Swapping side chains in a minibinder against a Fusarium cell wall galactomannoprotein

A histidine stands out on one helical face of the Fusarium cell wall galactomannoprotein, its polar ring set beside a stretch of leucine, isoleucine and alanine bordered by arginines. This face is our target, and we approach it with a 69-residue, three-helix minibinder.

Target sequence: MRFSLNFVLLGAASVANAFISPSQLIRGIDDLIHKTEDLIKPAGQLSISNAPSLILGSGPFFEVITGLRDVTRLTTDIGGSLSGATKGTFEGKDGDQIVASVKKLSDTFGNLLDAFLEKADIFGEIPFVGAPFRIAIALTKHAFQEFTGTIIDTLSGQQANDARSSVQSVDGKFSRTITITEN

Starting binder: RRSRRRRKLLEIILLIFEALEGFDSGEDPNPEAFDEIEEIIESLNSKEKIAVFDVILAFIESIRRRRRQ

A model of the two together, with the target as the first chain:
């Protein structure tokens, strides 16, 4: 029982150059939105008293880190399905729906990051959790930026501009969240 | 090239352990070390990002074993 699963995934990734339909993309984004929303509650539960549970593999800090991994995996899986899509692939009503989905996803990530930002004083008092949390947020940030950039590349004109504007509203919150996890 | 990518992944794993080890010892890590980690994260593909998450979780487990006293 070696790492043959990773080898199989590499092979599957090579075959996964398939084009995704607008409805499949929107459904994938909806799944991502719900998975991200599910982290808002444990993010709001972060506390000094439950931070040590991270070491035991439990509690809201652990739920957030593992949840961010799951969000990142889904994000990259959907992004891989956009391989082969080019500028102008999504336009008209399909493009409008995708822009709306990107905005909702961006708003959901913003809400999650706002929940982290409300916990700023915890990170200053519990240095043990800051580093793993900062790295997890950085991984999630870059997965999100890569994914949304790929979607924007399928759009053109005002649709691309609107999607880009929605995504940019979240970038500042990612940066601030990473900053508060510095000890 | 696969060998170059695997070497890069090993490099980020070692940097993560270095950053987390300093943090565990109660010393603040060098802010420039975190900037270097974020630059490397920018270059990771999707599988490598997931592997780094798994390294973080494994490191947390290892701390549990060291602090079981």
């Amino acid at each position: 029982m070696r790492f043959s699963l990773n080898f199989v995934l590499l092979g599957a990734a090579s075959v996964a150059n398939a084009f995704i339909s607008p409805s499949q993309l929107i459904r994938g984004i909806d799944d991502l939105i719900h998975k991200t929303e599910d982290l808002i509650k444990p993010a709001g539960q972060l506390s000094i008293s439950n931070a040590p549970s991270l070491i035991l593999g439990s509690g809201p800090f652990f739920e957030v880190i593992t949840g961010l991994r799951d969000v990142t995996r889904l994000t990259t899986d959907i992004g891989g399905s956009l391989s082969g899509a080019t500028k102008g692939t999504f336009e008209g009503k399909d493009g409008d729906q995708i822009v709306a989905s990107v905005k909702k996803l961006s708003d959901t990530f913003g809400n999650l990051l706002d929940a982290f930002l409300e916990k700023a004083d915890i990170f200053g008092e519990i240095p043990f959790v800051g580093a793993p949390f900062r790295i997890a947020i950085a991984l999630t940030k870059h997965a999100f930026q890569e994914f949304t950039g790929t979607i924007i590349d399928t759009l053109s004109g005002q649709q691309a501009n609107d999607a880009r504007s929605s995504v940019q509203s979240v970038d500042g919150k990612f940066s601030r969240t990473i900053t508060i996890t510095e000890n | 090239r696969r060998s170059r990518r695997r070497r890069k992944l090993l490099e980020i794993i070692l940097l993560i352990f270095e950053a987390l080890e300093g943090f565990d010892s109660g010393e603040d890590p060098n802010p420039e070390a975190f900037d270097e980690i974020e630059e490397i994260i920018e270059s990771l593909n999707s599988k490598e990002k997931i592997a780094v998450f798994d390294v973080i979780l494994a490191f947390i487990e290892s701390i549990r074993r060291r602090r079981r006293q």

All structures and outcomes here come from computation, and no affinity has been measured.

The histidine is the target's H142, which meets the binder's second helix. The binder's third helix runs past the target's L139 and R69 toward I55, while its first helix touches A131, P132 and I135. Each variant is built on the best design so far, the parent, and compared with it. Swap positions always refer to the binder.

We begin with R to L at position 67. This variant is predicted to be about as good a binder as the parent. Both side chains, near the end of the third helix, only graze the target's I55, so there is probably little to gain or lose. The parent stays.

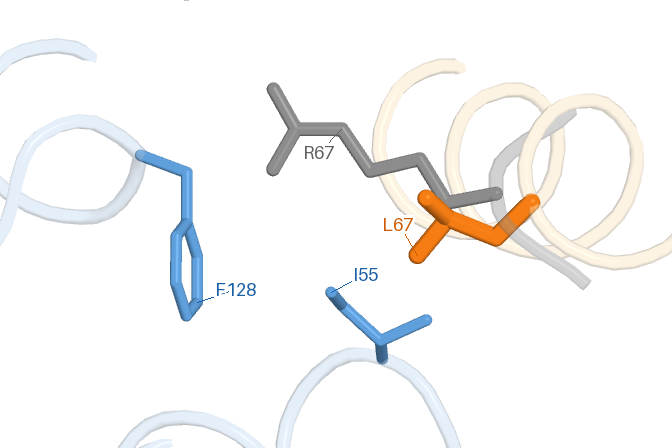
R to L at position 67 near the target's I55 and F128, with the old side chain gray, the new one orange and target residues blue. The close-ups each come from a single predicted structure, whose polar contacts are dashed; the text follows the consensus of the predictions, so the two can differ.

Next come F to D at position 34 and F to M at position 53. In a phrase, the prediction is much worse. The parent's F34 rests on the target's A131 and R134, and its F53 sits among L68, R69, T72, A136 and L139. The variant has no reliable pose, so we cannot trace new contacts or divide the blame. Both swaps are dropped.

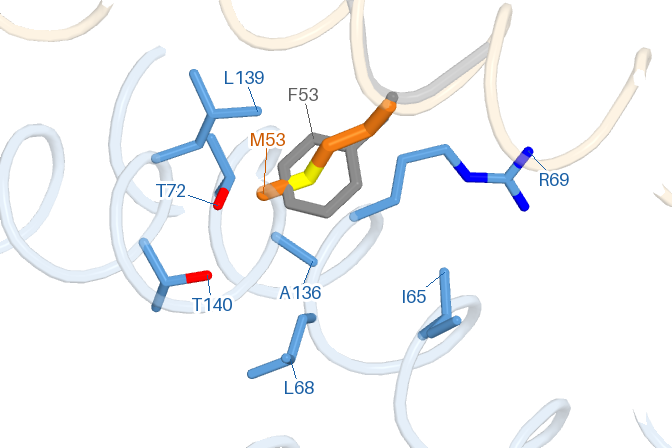
F to M at position 53, with the target's L68, R69, T72, A136 and L139.

For K to L at position 49, the computed verdict is an improvement. The lysine, early in the third helix, lay against the target's L139, H142 and A143 and formed a salt bridge with E146. Leucine keeps only H142 and A143, while the binder's I41 gains a backbone hydrogen bond to H142. A nonpolar side chain may suit this partly covered spot better than a charge that must shed water. This variant becomes the parent.

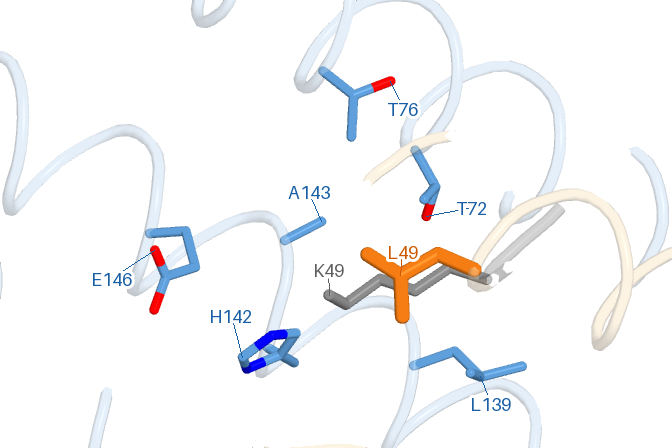
K to L at position 49, with the target's L139, H142, A143 and E146.

With L to R at position 20 and D to E at position 54, the complex is predicted to bind less tightly than the parent's. The longer E54 pairs with the target's R73 as well as R69. However, R20 holds no steady contact where leucine covered the target's A131 and P132, and the backbone bond from the binder's I41 disappears. The lost packing may outweigh the added salt bridge, and neither swap is kept.

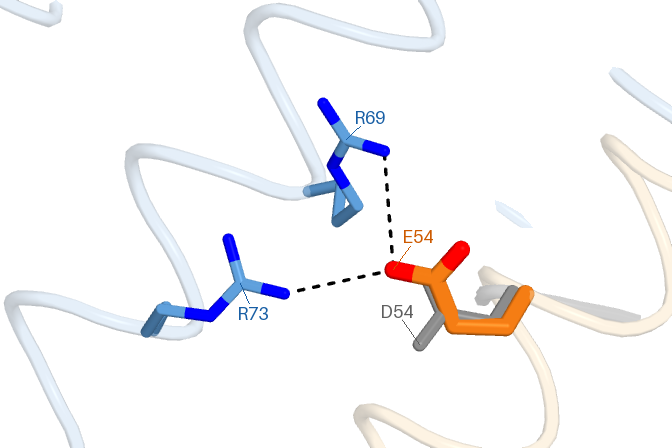
D to E at position 54, with the target's R69 and R73.

The form with F to E at position 34 and R to M at position 64 performs far worse than the parent in the prediction. E34 trades the ring's packing on the target's A131, R134 and I135 for a salt bridge to R134. M64 extends the arginine's contact with the target's L56 to I55 and G57. A charge beside a nonpolar patch could be costly, but either swap may be responsible, and we keep the parent.

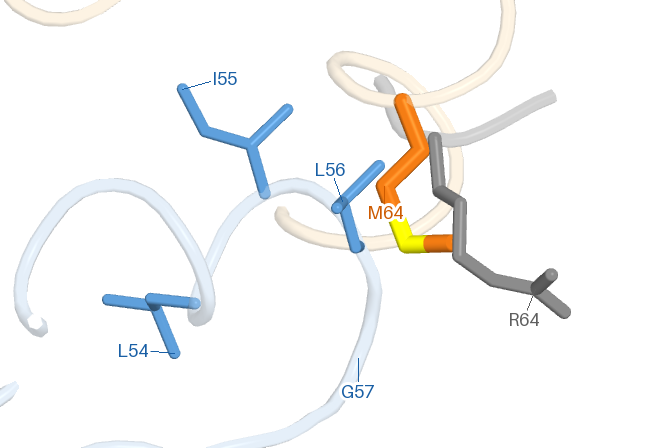
R to M at position 64, with the target's L54, I55, L56 and G57.

Now take F to W at position 23, S to D at 46, L to I at 49 and I to Y at 50. The predicted outcome relative to the parent is a large loss. W23 hydrogen bonds to the target's backbone at P127 and F128 but leaves I55. D46 still touches the target's T76, I49 adds L139, and Y50 keeps R73 but loses T72. The binder's I37 and L57 also lose packing. No single cause stands out, and all four are discarded.

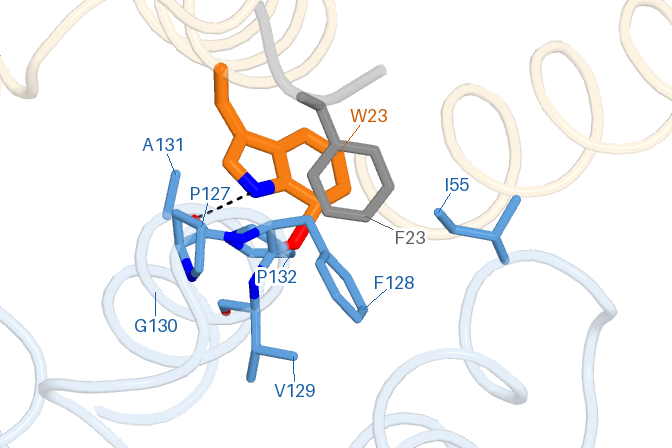
F to W at position 23, with the target's I55, P127, F128, A131 and P132.

The variant with only F to D at position 53 is predicted to be a far worse binder than the parent. No dependable pose emerges. Phenylalanine fills a largely nonpolar hollow around the target's L68, A136 and L139, and aspartate would presumably leave it underfilled while burying a charge. F53 stays.

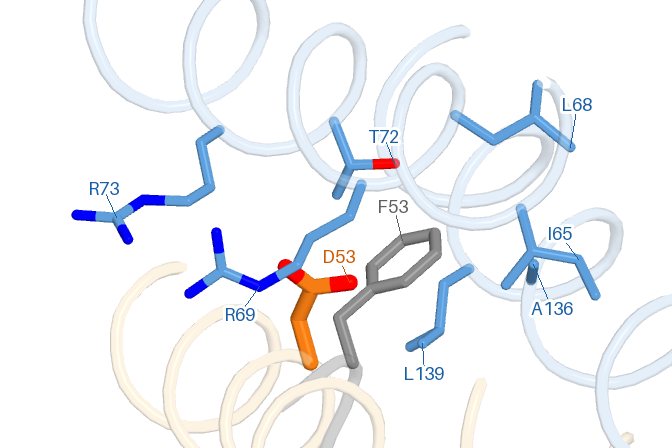
F to D at position 53, with the target's L68, R69, T72, A136 and L139.

For F to R at position 34 with F to L at position 53, the short version of the prediction is much worse. Again the binder finds no convincing pose. Leucine is hydrophobic but may be too small to span the target's L68 to L139 as the ring does, although the accompanying arginine prevents a firm conclusion. Neither swap is kept.

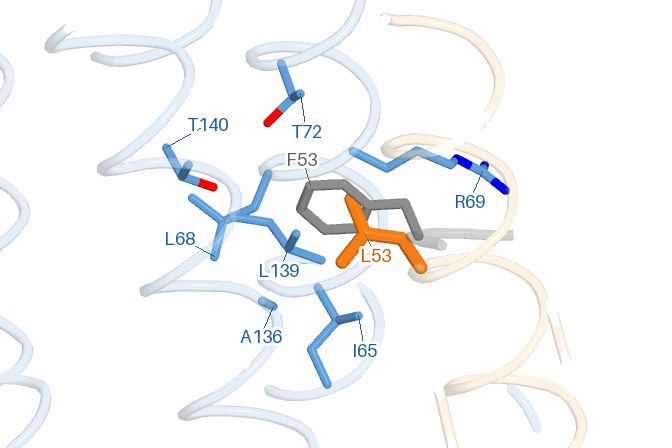
F to L at position 53, with the target's I65, L68, A136 and L139.

The computed summary for E to F at position 38 is a neutral change. This second-helix glutamate forms a salt bridge with the target's R134, whereas phenylalanine lies against R134, A138 and I178. New packing seems roughly to repay the lost charge pair, and the parent is unchanged.

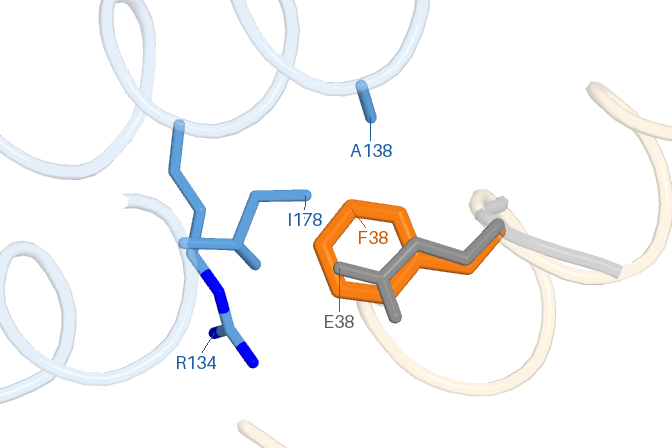
E to F at position 38, with the target's R134, A138 and I178.

Combine I to V at position 16, F to L at 34, F to K at 53 and I to K at 56, and the complex is expected to bind far less tightly than the parent's. Its pose is too uncertain to read. The likeliest trouble is the two lysines, which replace side chains that covered the target's nonpolar P132, I135, A136 and L139. The set is rejected.

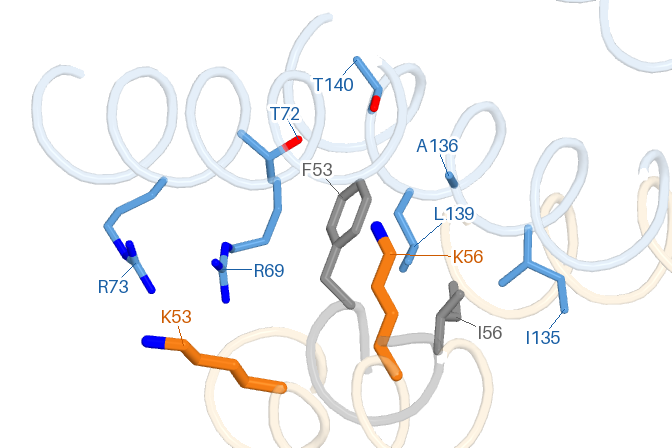
F to K at position 53 and I to K at 56, laid onto the earlier design's pose, with the target's I135, A136 and L139.

With I to K at position 56 alone, the binder performs far worse than the parent in the model. The isoleucine sits against the target's P132 and I135, and the lysine variant yields no trustworthy pose. Those neighbors offer no partner for a positive charge, which probably explains why one swap is enough. I56 stays.

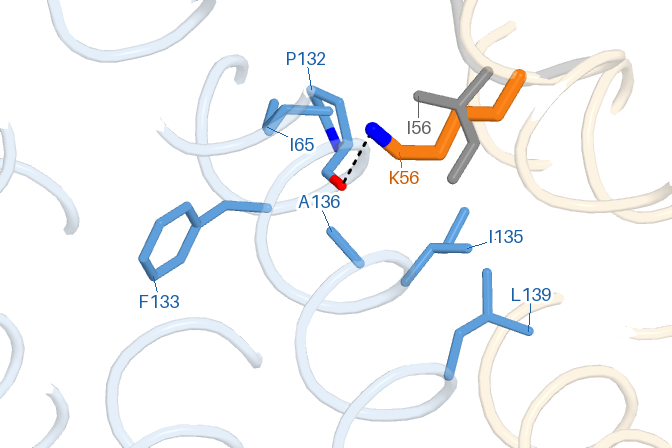
I to K at position 56, with the target's P132, I135 and A136.

For F to A at position 23 with R to K at position 64, the predicted outcome is a gain over the parent. Alanine gives up the ring's contacts with the target's I55, F128 and P132 and touches P127, while K64 meets the target's L56 as arginine did. The binder's I56 now reaches A136, though its I41 and L57 each lose an interaction. Less bulk may let the helices settle differently, but neither swap is isolated. Both enter the parent.

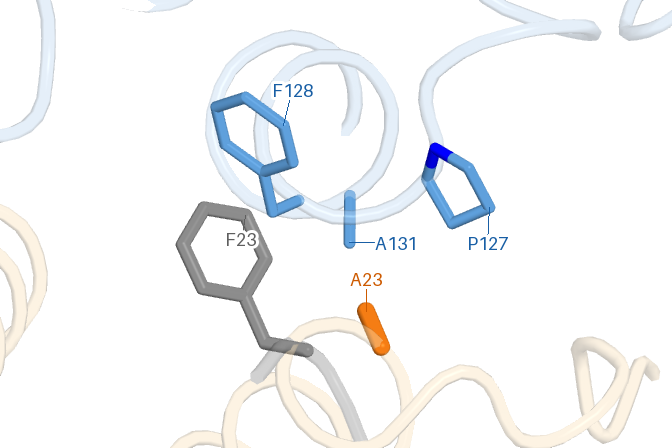
F to A at position 23, with the old binder laid onto the new pose, near the target's P127, F128 and A131.

The variant carrying D to A at position 24, S to G at 46, E to R at 61 and R to L at 67 is predicted to be a better binder than the parent. A24 only brushes the target's F128, G46 and L67 loosen contacts with T76 and I55, and position 61 still has no steady partner. Elsewhere, the binder's L49 gains the target's T72, L57 gains R69, and E42 switches to a backbone hydrogen bond with H142. The benefit may be indirect, and all four are carried forward.

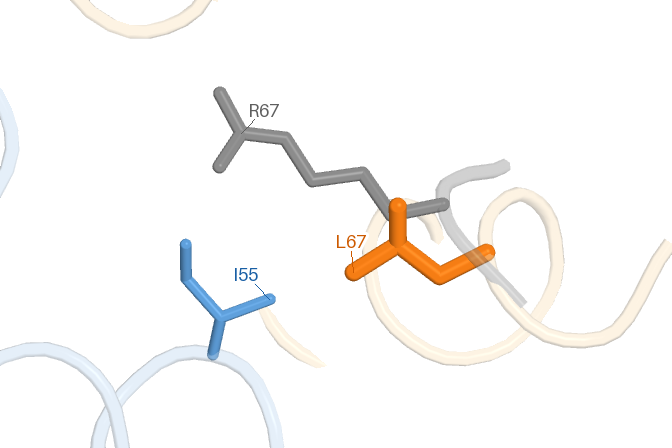
R to L at position 67, with the target's I55.

In a word, the prediction for K to D at position 47 is neutral. Neither side chain keeps a lasting contact with the target, which may be why reversing the charge matters so little. K47 stays.

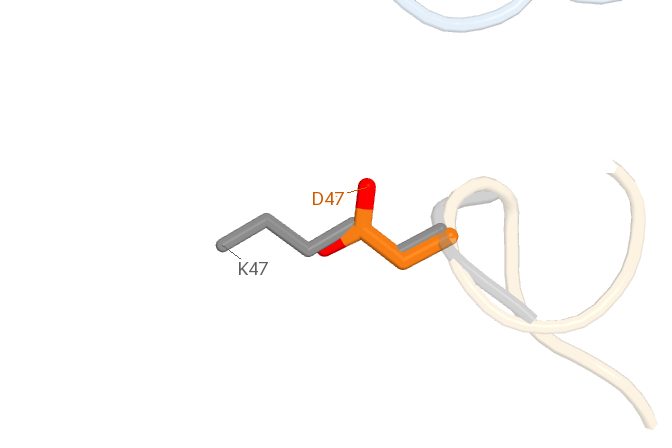
K to D at position 47, with no target residue close enough to draw.

The computed verdict on F to Q at position 34 with A to T at position 51 is no real change. Q34 retains the target's R134 but loses A131 and I135, and position 51 has no steady contact either way. Salt bridges from the binder's D35 and E38 to R134 also vanish. The contacts do not explain this tolerance, but the ring at 34 is evidently replaceable here. The parent stands.

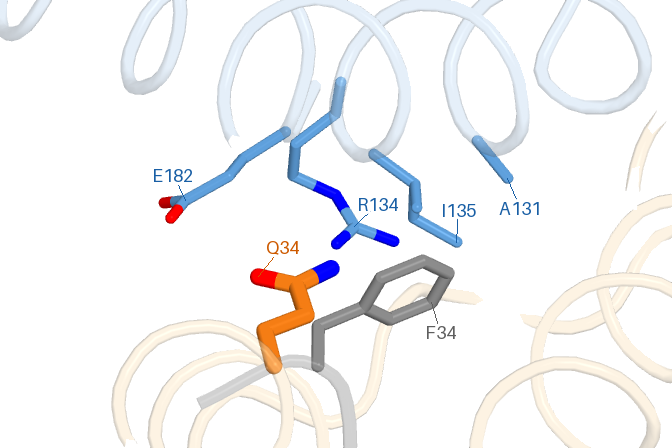
F to Q at position 34, with the target's A131, R134 and I135.

With I to V at position 16 and E to F at position 38, the complex is predicted to bind more tightly than the parent's. V16 keeps isoleucine's contact with the target's I135, and F38 again exchanges a salt bridge for packing on R134, A138 and I178. The binder's L49 picks up L139, while D35 loses its bridge to R134. F38 alone was neutral in an earlier parent, so the gain could reflect valine, the pairing or the changed background. Both swaps are kept.

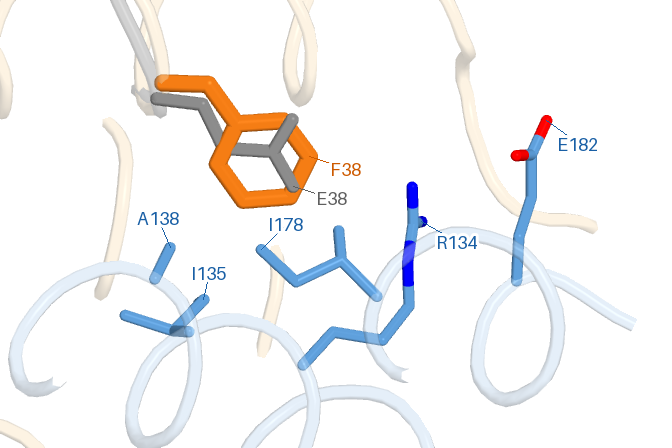
E to F at position 38, with the target's R134, A138 and I178.

The form with P to R at position 31 and S to M at position 43 performs on a par with the parent in the prediction. R31 just reaches the target's E182, and M43, like serine, only skims H142. Such glancing contacts probably add little, and neither is adopted.

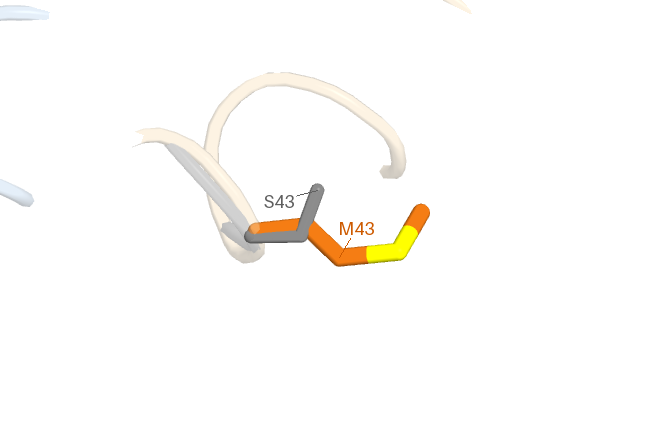
S to M at position 43, with no target residue close enough to draw.

The best design overall is the parent carrying V16, A23, A24, F38, G46, L49, R61, K64 and L67. It is predicted to bind far better than the starting binder, with a confidently modelled interface.

Final binder: RRSRRRRKLLEIILLVFEALEGAASGEDPNPEAFDEIFEIIESLNGKELIAVFDVILAFIRSIKRRLRQ

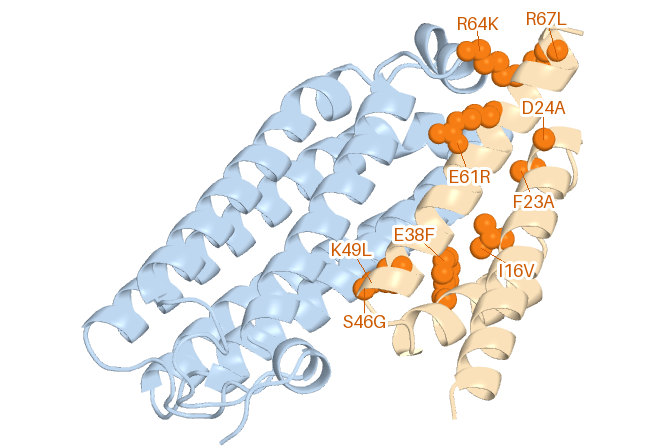
The final complex, with the target pale blue, the binder pale orange and side chains that differ from the start as orange spheres.

For this target, the predictions favor a hydrophobic center on the binder's third helix: phenylalanine at 53 among the target's L68, A136 and L139, and isoleucine at 56 against I135 and A136. Beside the target's H142, they favor leucine over lysine at binder position 49, with hydrogen bonds from the end of the second helix. Nonpolar binder residues at 16, 20, 34 and 38 cover the target's surface from A131 to A138, though 34 can accept glutamine and 38 glutamate. The binder's D54 pairs with the target's R69, and a small residue suffices at 23.

Above all, the predictions argue against a charge at binder positions 53 and 56, and more tentatively at 20 and 34, where charges were only tried alongside other swaps. They give little reason to chase extra salt bridges or glancing contacts at the rim if that means giving up nonpolar packing.